User: What is the target in this pair, and where is its binding site?

Target sequence: MLTIITDNSLFFIEKPMHIYKADINGLSINKYNLIIEDDKKYKFFILSSDCVDTIDRGYTELRDKIINKNNNNIKTDLVIDFTNYK

Starting nanobody sequence: QVQLVESGGGLVQAGGSLRLSCAASRRSSNLVMRAWFRQAPGKEREFVAKIDYFRDEITYGDSVKGRFTISRDNAEYLVYLQMDSLKPEDTAVYYCAASNTWRDGNEPEQFQYWGQGTQVTVSS

Reply: The target is a sensor histidine kinase from Brachyspira, possibly just one domain of it. The site combines strand residues, including S9 to F11 and K41 to I46, with loop residues D7, N8 and I24 to N30. Numbering runs sequentially along each chain, without an antibody scheme. Every structure and binding outcome here comes from computational prediction rather than measurement.

User: Were the binder to carry S29N and Y53G, how would it fare against the starting design?

Reply: Likely far better. The starting design has no reliable placement on the target, whereas this variant settles into one. In CDR1, N29 hydrogen-bonds to the backbone of target S48, and in CDR2, G53 lies lightly against target I24, S28 and I29. The longer amide may supply an anchor while losing the tyrosine ring makes room, but their effects cannot be separated. This variant becomes the baseline, the design on which further changes are made.

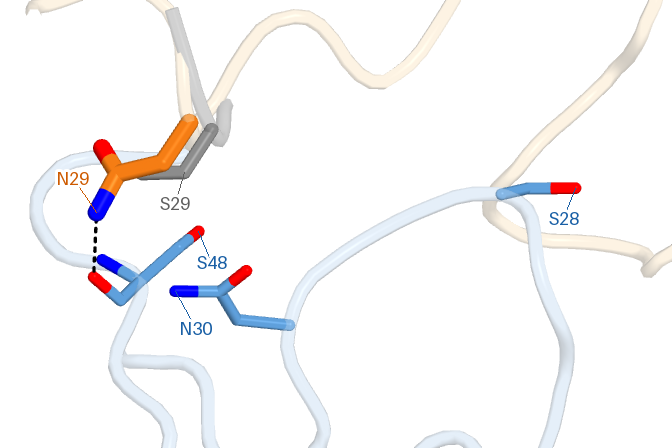
S29N beside target S28, N30 and S48, with the old side chain gray, the new one orange and target residues blue. Throughout, dashed lines are the polar contacts of just the one model drawn; the description keeps to bonds found in a majority of the models.

User: How is binding affected by S28A and D56N?

Reply: Positively, the predictions say. Binder position 28 in CDR1 only grazes target N8, before and after. In CDR2, D56 merely brushes target N25 and G26, while N56 hydrogen-bonds to the backbone of target N25 and L27. An amide can donate hydrogen bonds to backbone carbonyls, which a charged aspartate cannot, so it plausibly suits this loop. Both changes join the baseline.

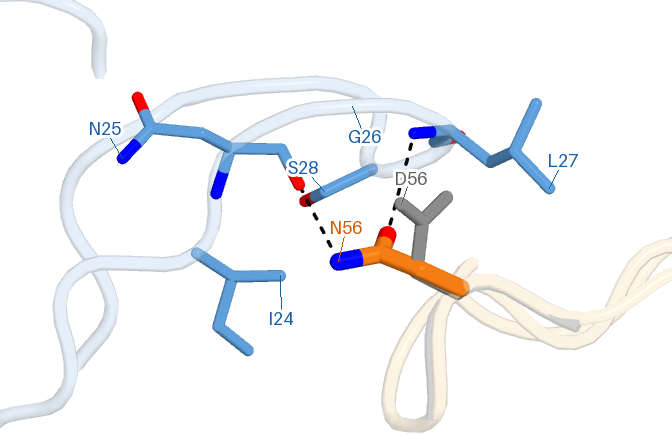
D56N beside target residues I24 to S28.

User: Is I58T with N100I harmful or helpful to the complex?

Reply: Very harmful, by prediction. The baseline's I58 in CDR2 rests against target L27. Its N100 in CDR3 hydrogen-bonds to target S9, leans on target F11 and pairs backbone to backbone with target F45. The variant has no dependable binding position. Shrinking a hydrophobic contact and removing a polar partner could each contribute, and neither change is kept.

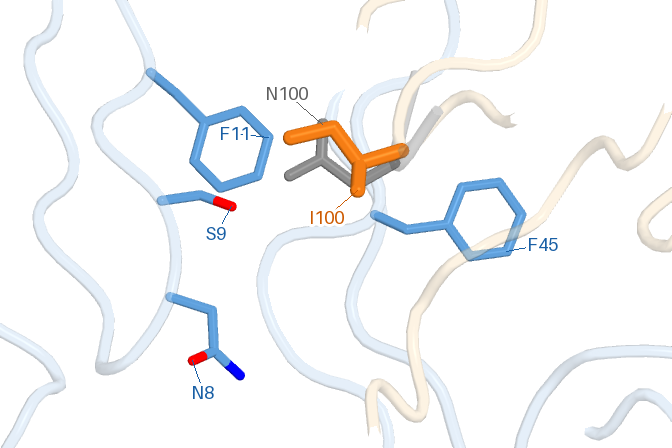
N100I with target N8, S9, F11 and F45.

User: Assess whether T101F with R103S damages binding.

Reply: It does; predicted binding suffers badly. In the baseline's CDR3, T101 sits against target F44, and R103 both lies along target Y42 and hydrogen-bonds to it. The variant cannot be placed with confidence. Phenylalanine may be too bulky, or serine too short to reach the tyrosine. The baseline stands.

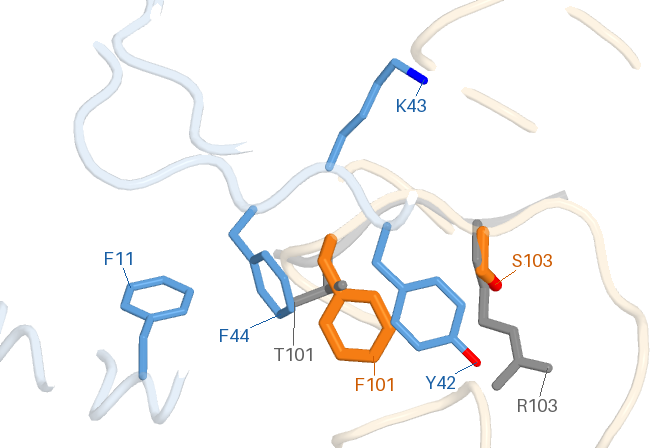
T101F and R103S with target F11, Y42, K43 and F44.

User: Does the variant with F54W and N56D outperform the baseline?

Reply: No, they are predicted to perform alike. In CDR2, F54 contacts target K43 and F45, and the larger W54 also reaches target I24 and I35. D56 touches target L27 and bonds to its backbone but lacks the bond to target N25. Elsewhere, binder N74 gains contact with target I29, while binder I58 leaves target L27. Gains and losses may cancel, and neither change is carried forward.

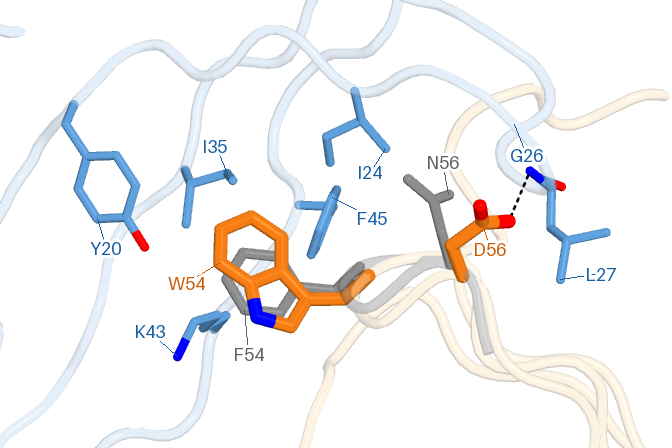
F54W and N56D with target Y20, I24, G26, L27, I35, K43 and F45.

User: How would a binder carrying N29L and F54V fare?

Reply: Likely far worse than the baseline. Binder N29 hydrogen-bonds with target S48, whereas L29 only rests against it. V54 still meets target F45 but loses the phenylalanine's contact with target K43. Either the missing amide or the smaller hydrophobic surface could account for the drop, and both changes are discarded.

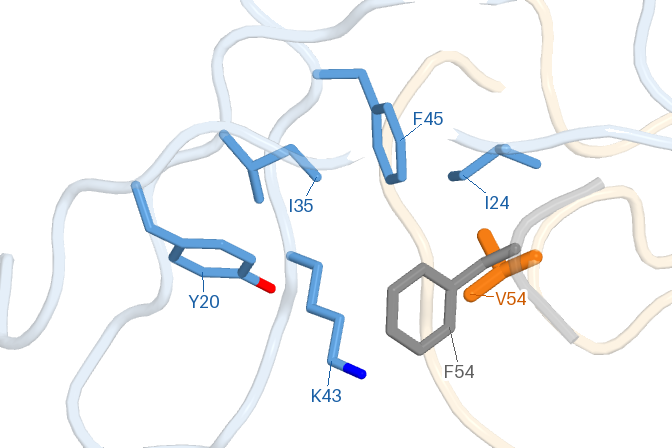
F54V with target Y20, I24, I35, K43 and F45.

User: How do F54L and N100W affect binding?

Reply: Very negatively, as modelled. No trustworthy arrangement of the complex emerges. Leucine removes the aromatic ring that lies against target K43 and F45, while tryptophan puts a large ring where a compact amide bonds to target S9. Crowding at binder position 100 is a reasonable guess, though the pair does not isolate it. The baseline is unchanged.

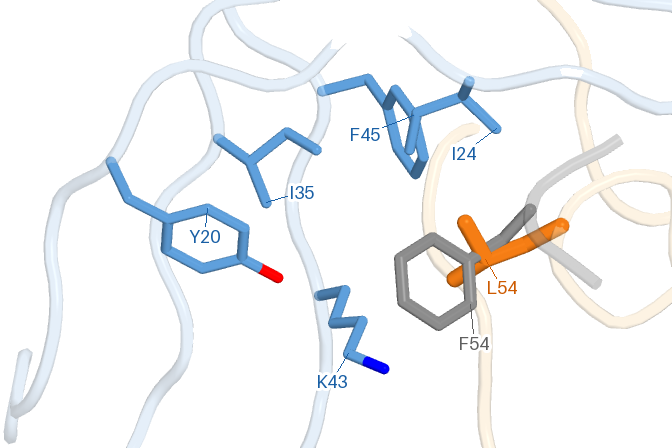
F54L with target Y20, I24, I35, K43 and F45.

User: Are T101I and Q112R harmful or helpful?

Reply: Helpful, according to the predictions. Both are in CDR3. T101 contacts target F44, and I101 reaches target F11 as well, so a fully hydrophobic branched side chain seems to suit these aromatic rings. Q112 has no lasting contact, while the longer R112 hydrogen-bonds to the backbone of target L10. Either may drive the gain, and both enter the baseline.

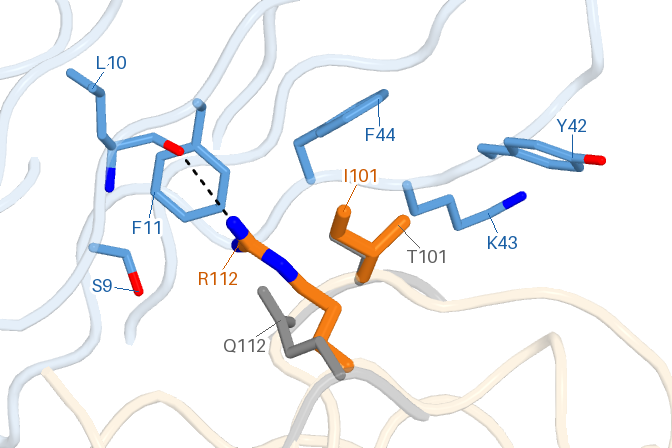
T101I and Q112R with target S9, L10, F11, Y42, K43 and F44.

User: Assess whether L31I with I58L damages binding.

Reply: It does; binding is expected to suffer. In CDR1, L31 just brushes target I29, and I31 makes no consistent contact. L58 only skims target L27, against which I58 sits firmly. Binder Y113 gains a bond to the backbone of target N8, apparently too little to compensate. Leucine and isoleucine differ only in branching, which suggests that shape matters here. The variant is dropped.

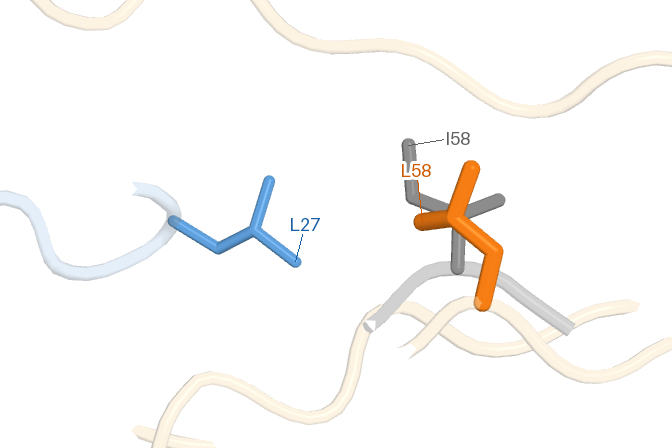
I58L beside target L27.

User: Does L31I paired with Q110A outperform the baseline?

Reply: No, their predicted binding is alike. I31 grazes target S28 and I29, much as L31 grazes the latter, and binder position 110 in CDR3 has no steady partner either way. Small gains appear between binder N29 and target S48, binder N56 and target L27, and binder Y113 and target N8, without shifting the outcome. Neither change is kept, but I58L now looks the likelier cause of the previous decline.

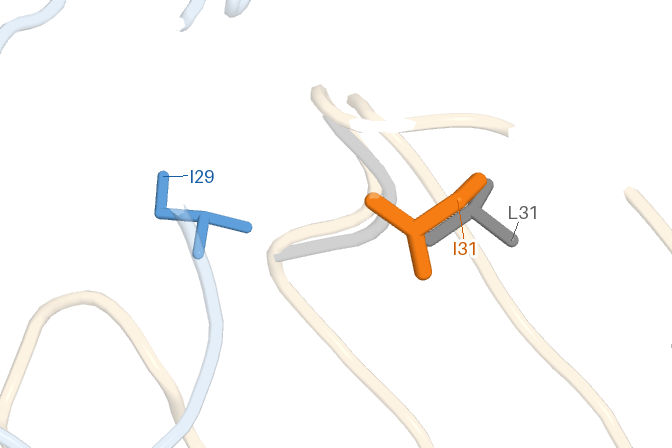
L31I beside target I29.

User: Were the binder to carry N30I and D52L, how would it fare?

Reply: Likely far worse than the baseline. Binder N30 in CDR1 hydrogen-bonds to the backbone of target F45, and D52 in CDR2 lightly touches target L27. With both turned hydrophobic, the binder finds no convincing position. An isoleucine side chain cannot make that bond, although losing the aspartate might also disturb CDR2. The baseline stays.

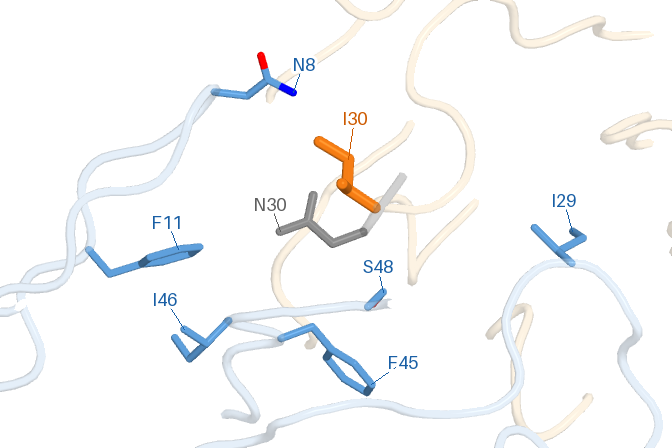
N30I with target N8, F11, I29, F45, I46 and S48.

User: How is binding affected by R103F and R112V?

Reply: Negatively, and the predicted loss is large. F103 lies against target Y42 as the arginine does, but V112 loses the bond to the backbone of target L10. Binder R27 gains a salt bridge with target D7 and a hydrogen bond to target N8, so the contacts alone do not explain the size of the fall. Both arginines remain in the baseline.

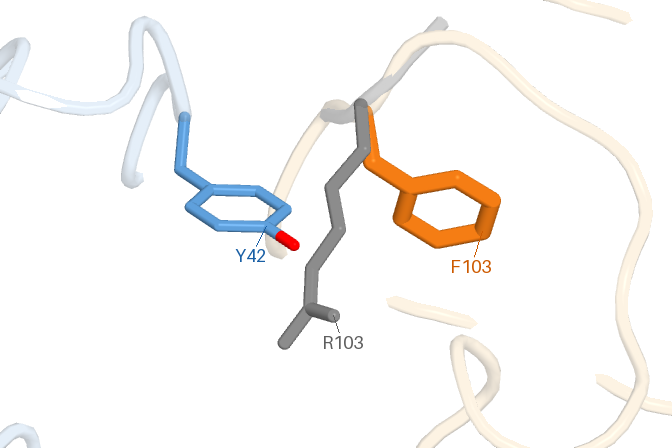
R103F beside target Y42.

User: Is L31I with M33L harmful or helpful?

Reply: Helpful, in the modelled complex. I31 now sits snugly against target I29, which L31 only brushes. Binder position 33 has no stable target contact as either residue, yet its neighbour R34 gains contact with target I29 and a bond to the backbone of target L27. In the binder framework, N74 also bonds to that backbone, while R72 loses its own bond there and its contact with target S28. Since L31I brings no gain in its other pairings, M33L may help by reshaping CDR1, alone or together with it. Both join the baseline.

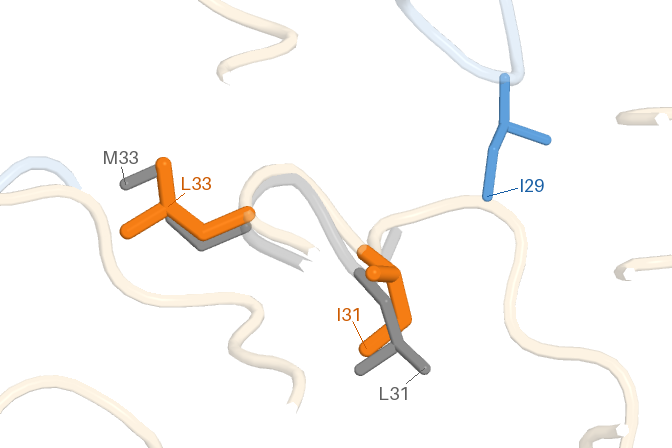
L31I and M33L with target I29.

User: Assess whether N56L with N100H damages binding.

Reply: It does; computed binding suffers greatly. L56 lies against target I24, N25 and G26 but forfeits the asparagine's bonds to the loop backbone. H100 keeps the contact with target F11 and the backbone pairing with target F45, yet loses the bond to target S9. Binder R26 and R34 also lose contacts, though binder R72 regains its bond to target L27. Nonpolar contact seems a poor substitute for these hydrogen bonds, and the variant is set aside.

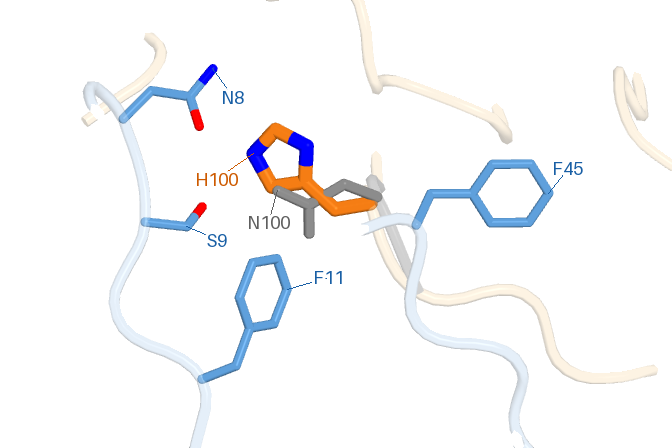
N100H with target N8, S9, F11 and F45.

User: Does the variant with I51L and W102F outperform the baseline?

Reply: No, it is predicted to underperform. L51 in CDR2 still meets target L27, and F102 in CDR3 retains both the packing and the backbone pairing with target K43. Farther away, binder R26 loses its bond to target D7, binder R27 gains one to target N8, and binder N29 trades packing against target N30 and S48 for a bond to the latter's backbone. The contacts offer no clear explanation. Neither change is kept.

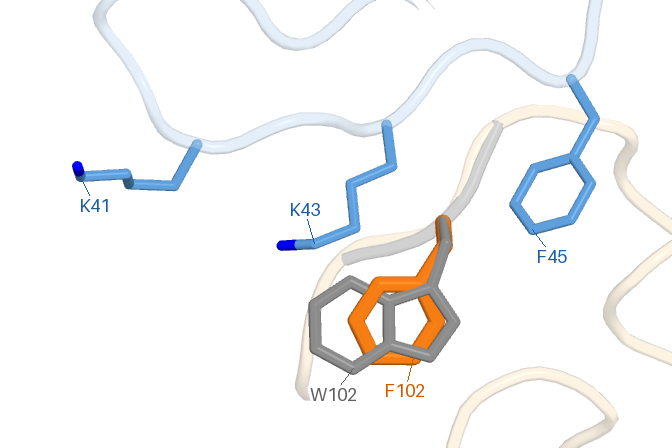
W102F with target K41, K43 and F45.

User: How would the binder fare with I31F and R103P?

Reply: Likely far worse than the baseline. I31 normally fits against target I29, and R103 contacts and hydrogen-bonds to target Y42, but this variant has no reliable placement. The phenylalanine ring may crowd its neighbours, while proline removes the long side chain and constrains the CDR3 backbone. The baseline holds.

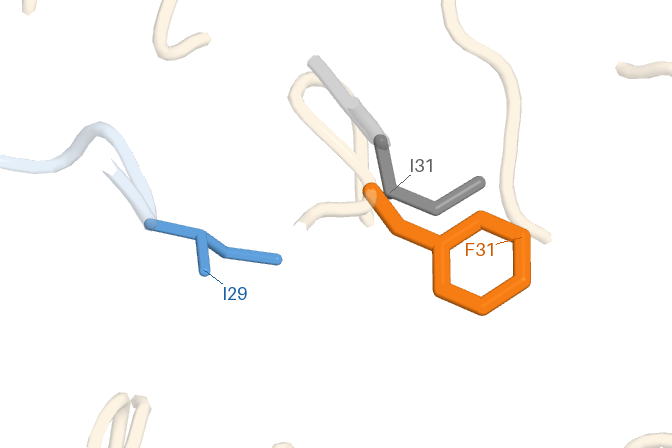
I31F beside target I29, with the variant laid onto the earlier design's pose.

User: How do V32F and N56M affect binding?

Reply: Very negatively, by prediction. In the baseline, V32 in CDR1 rests on target F45, and N56 bonds to the backbone of target N25 and L27. The variant's position on the target is uncertain. Phenylalanine may not fit the valine's space, and methionine cannot replace the amide's hydrogen bonds. Both changes are dropped.

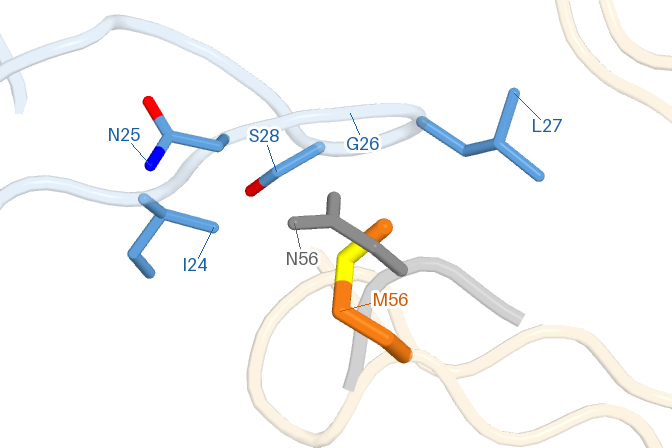
N56M beside target residues I24 to S28.

User: Are G53F and Y113F harmful or helpful?

Reply: Harmful, the predictions indicate. F53 presses against target L27 and S28, which glycine hardly reaches, but binder R34 loses its hold on target L27 and I29, even as binder R72 gains a bond to the former. In CDR3, F113 lacks the tyrosine hydroxyl and only grazes target N8 and S9 instead of hydrogen-bonding to them. Either disturbance could be responsible, and the baseline stands.

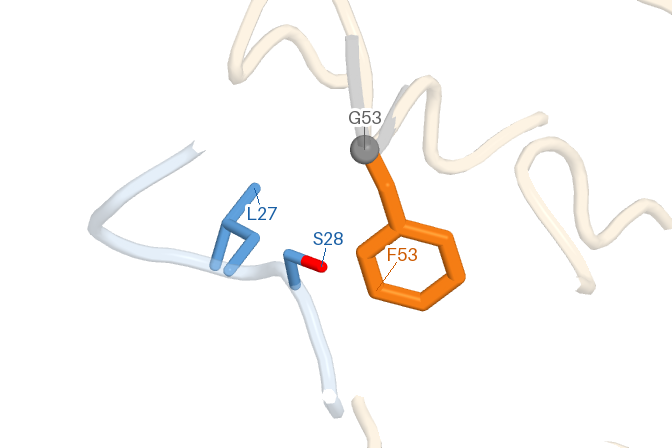
G53F beside target L27 and S28.

User: Which design is best overall?

Reply: The one carrying S28A, S29N, L31I, M33L, Y53G, D56N, T101I and Q112R. It is predicted to bind far better than the starting design, with a confidently modelled interface.

Its sequence: QVQLVESGGGLVQAGGSLRLSCAASRRANNIVLRAWFRQAPGKEREFVAKIDGFRNEITYGDSVKGRFTISRDNAEYLVYLQMDSLKPEDTAVYYCAASNIWRDGNEPEQFRYWGQGTQVTVSS

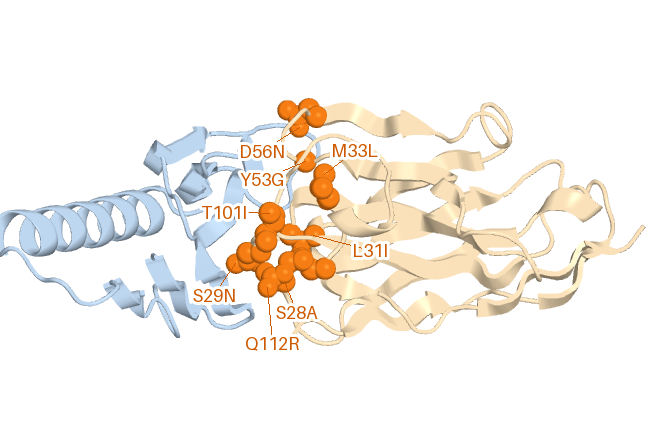
The whole final complex, with the target pale blue, the binder pale orange and side chains that differ from the start as orange spheres.

User: What does this target want from a binder?

Reply: Along the target's strands, the predictions favor CDR3 backbone pairing supported by well-matched side chains. That means a compact amide at binder N100 for target S9, a branched hydrophobe at I101 for target F11 and F44, tryptophan at 102 against target K43, and arginine at 103 along target Y42. Around target F45, they favor the binder's polar N30, small V32 and an aromatic ring at 54. Binder N29 meets target S48, and binder Y113 hydrogen-bonds to target N8 and S9. The bond from binder R112 is absent from the final interface, so its role is less certain.

At the target loop from I24 to N30, the predictions favor hydrogen bonds to the backbone from binder R34, N56, R72 and N74. Binder isoleucines 31, 51 and 58 cover target I29 and L27, with glycine at binder position 53 apparently leaving room.

They argue against hydrophobic replacements for the binder's interface asparagines, large rings at 31, 32, 53, 100 and 101, and loss of R103. Even swapping isoleucine for leucine may carry a cost. Because the changes come in pairs, each of these preferences is an inference.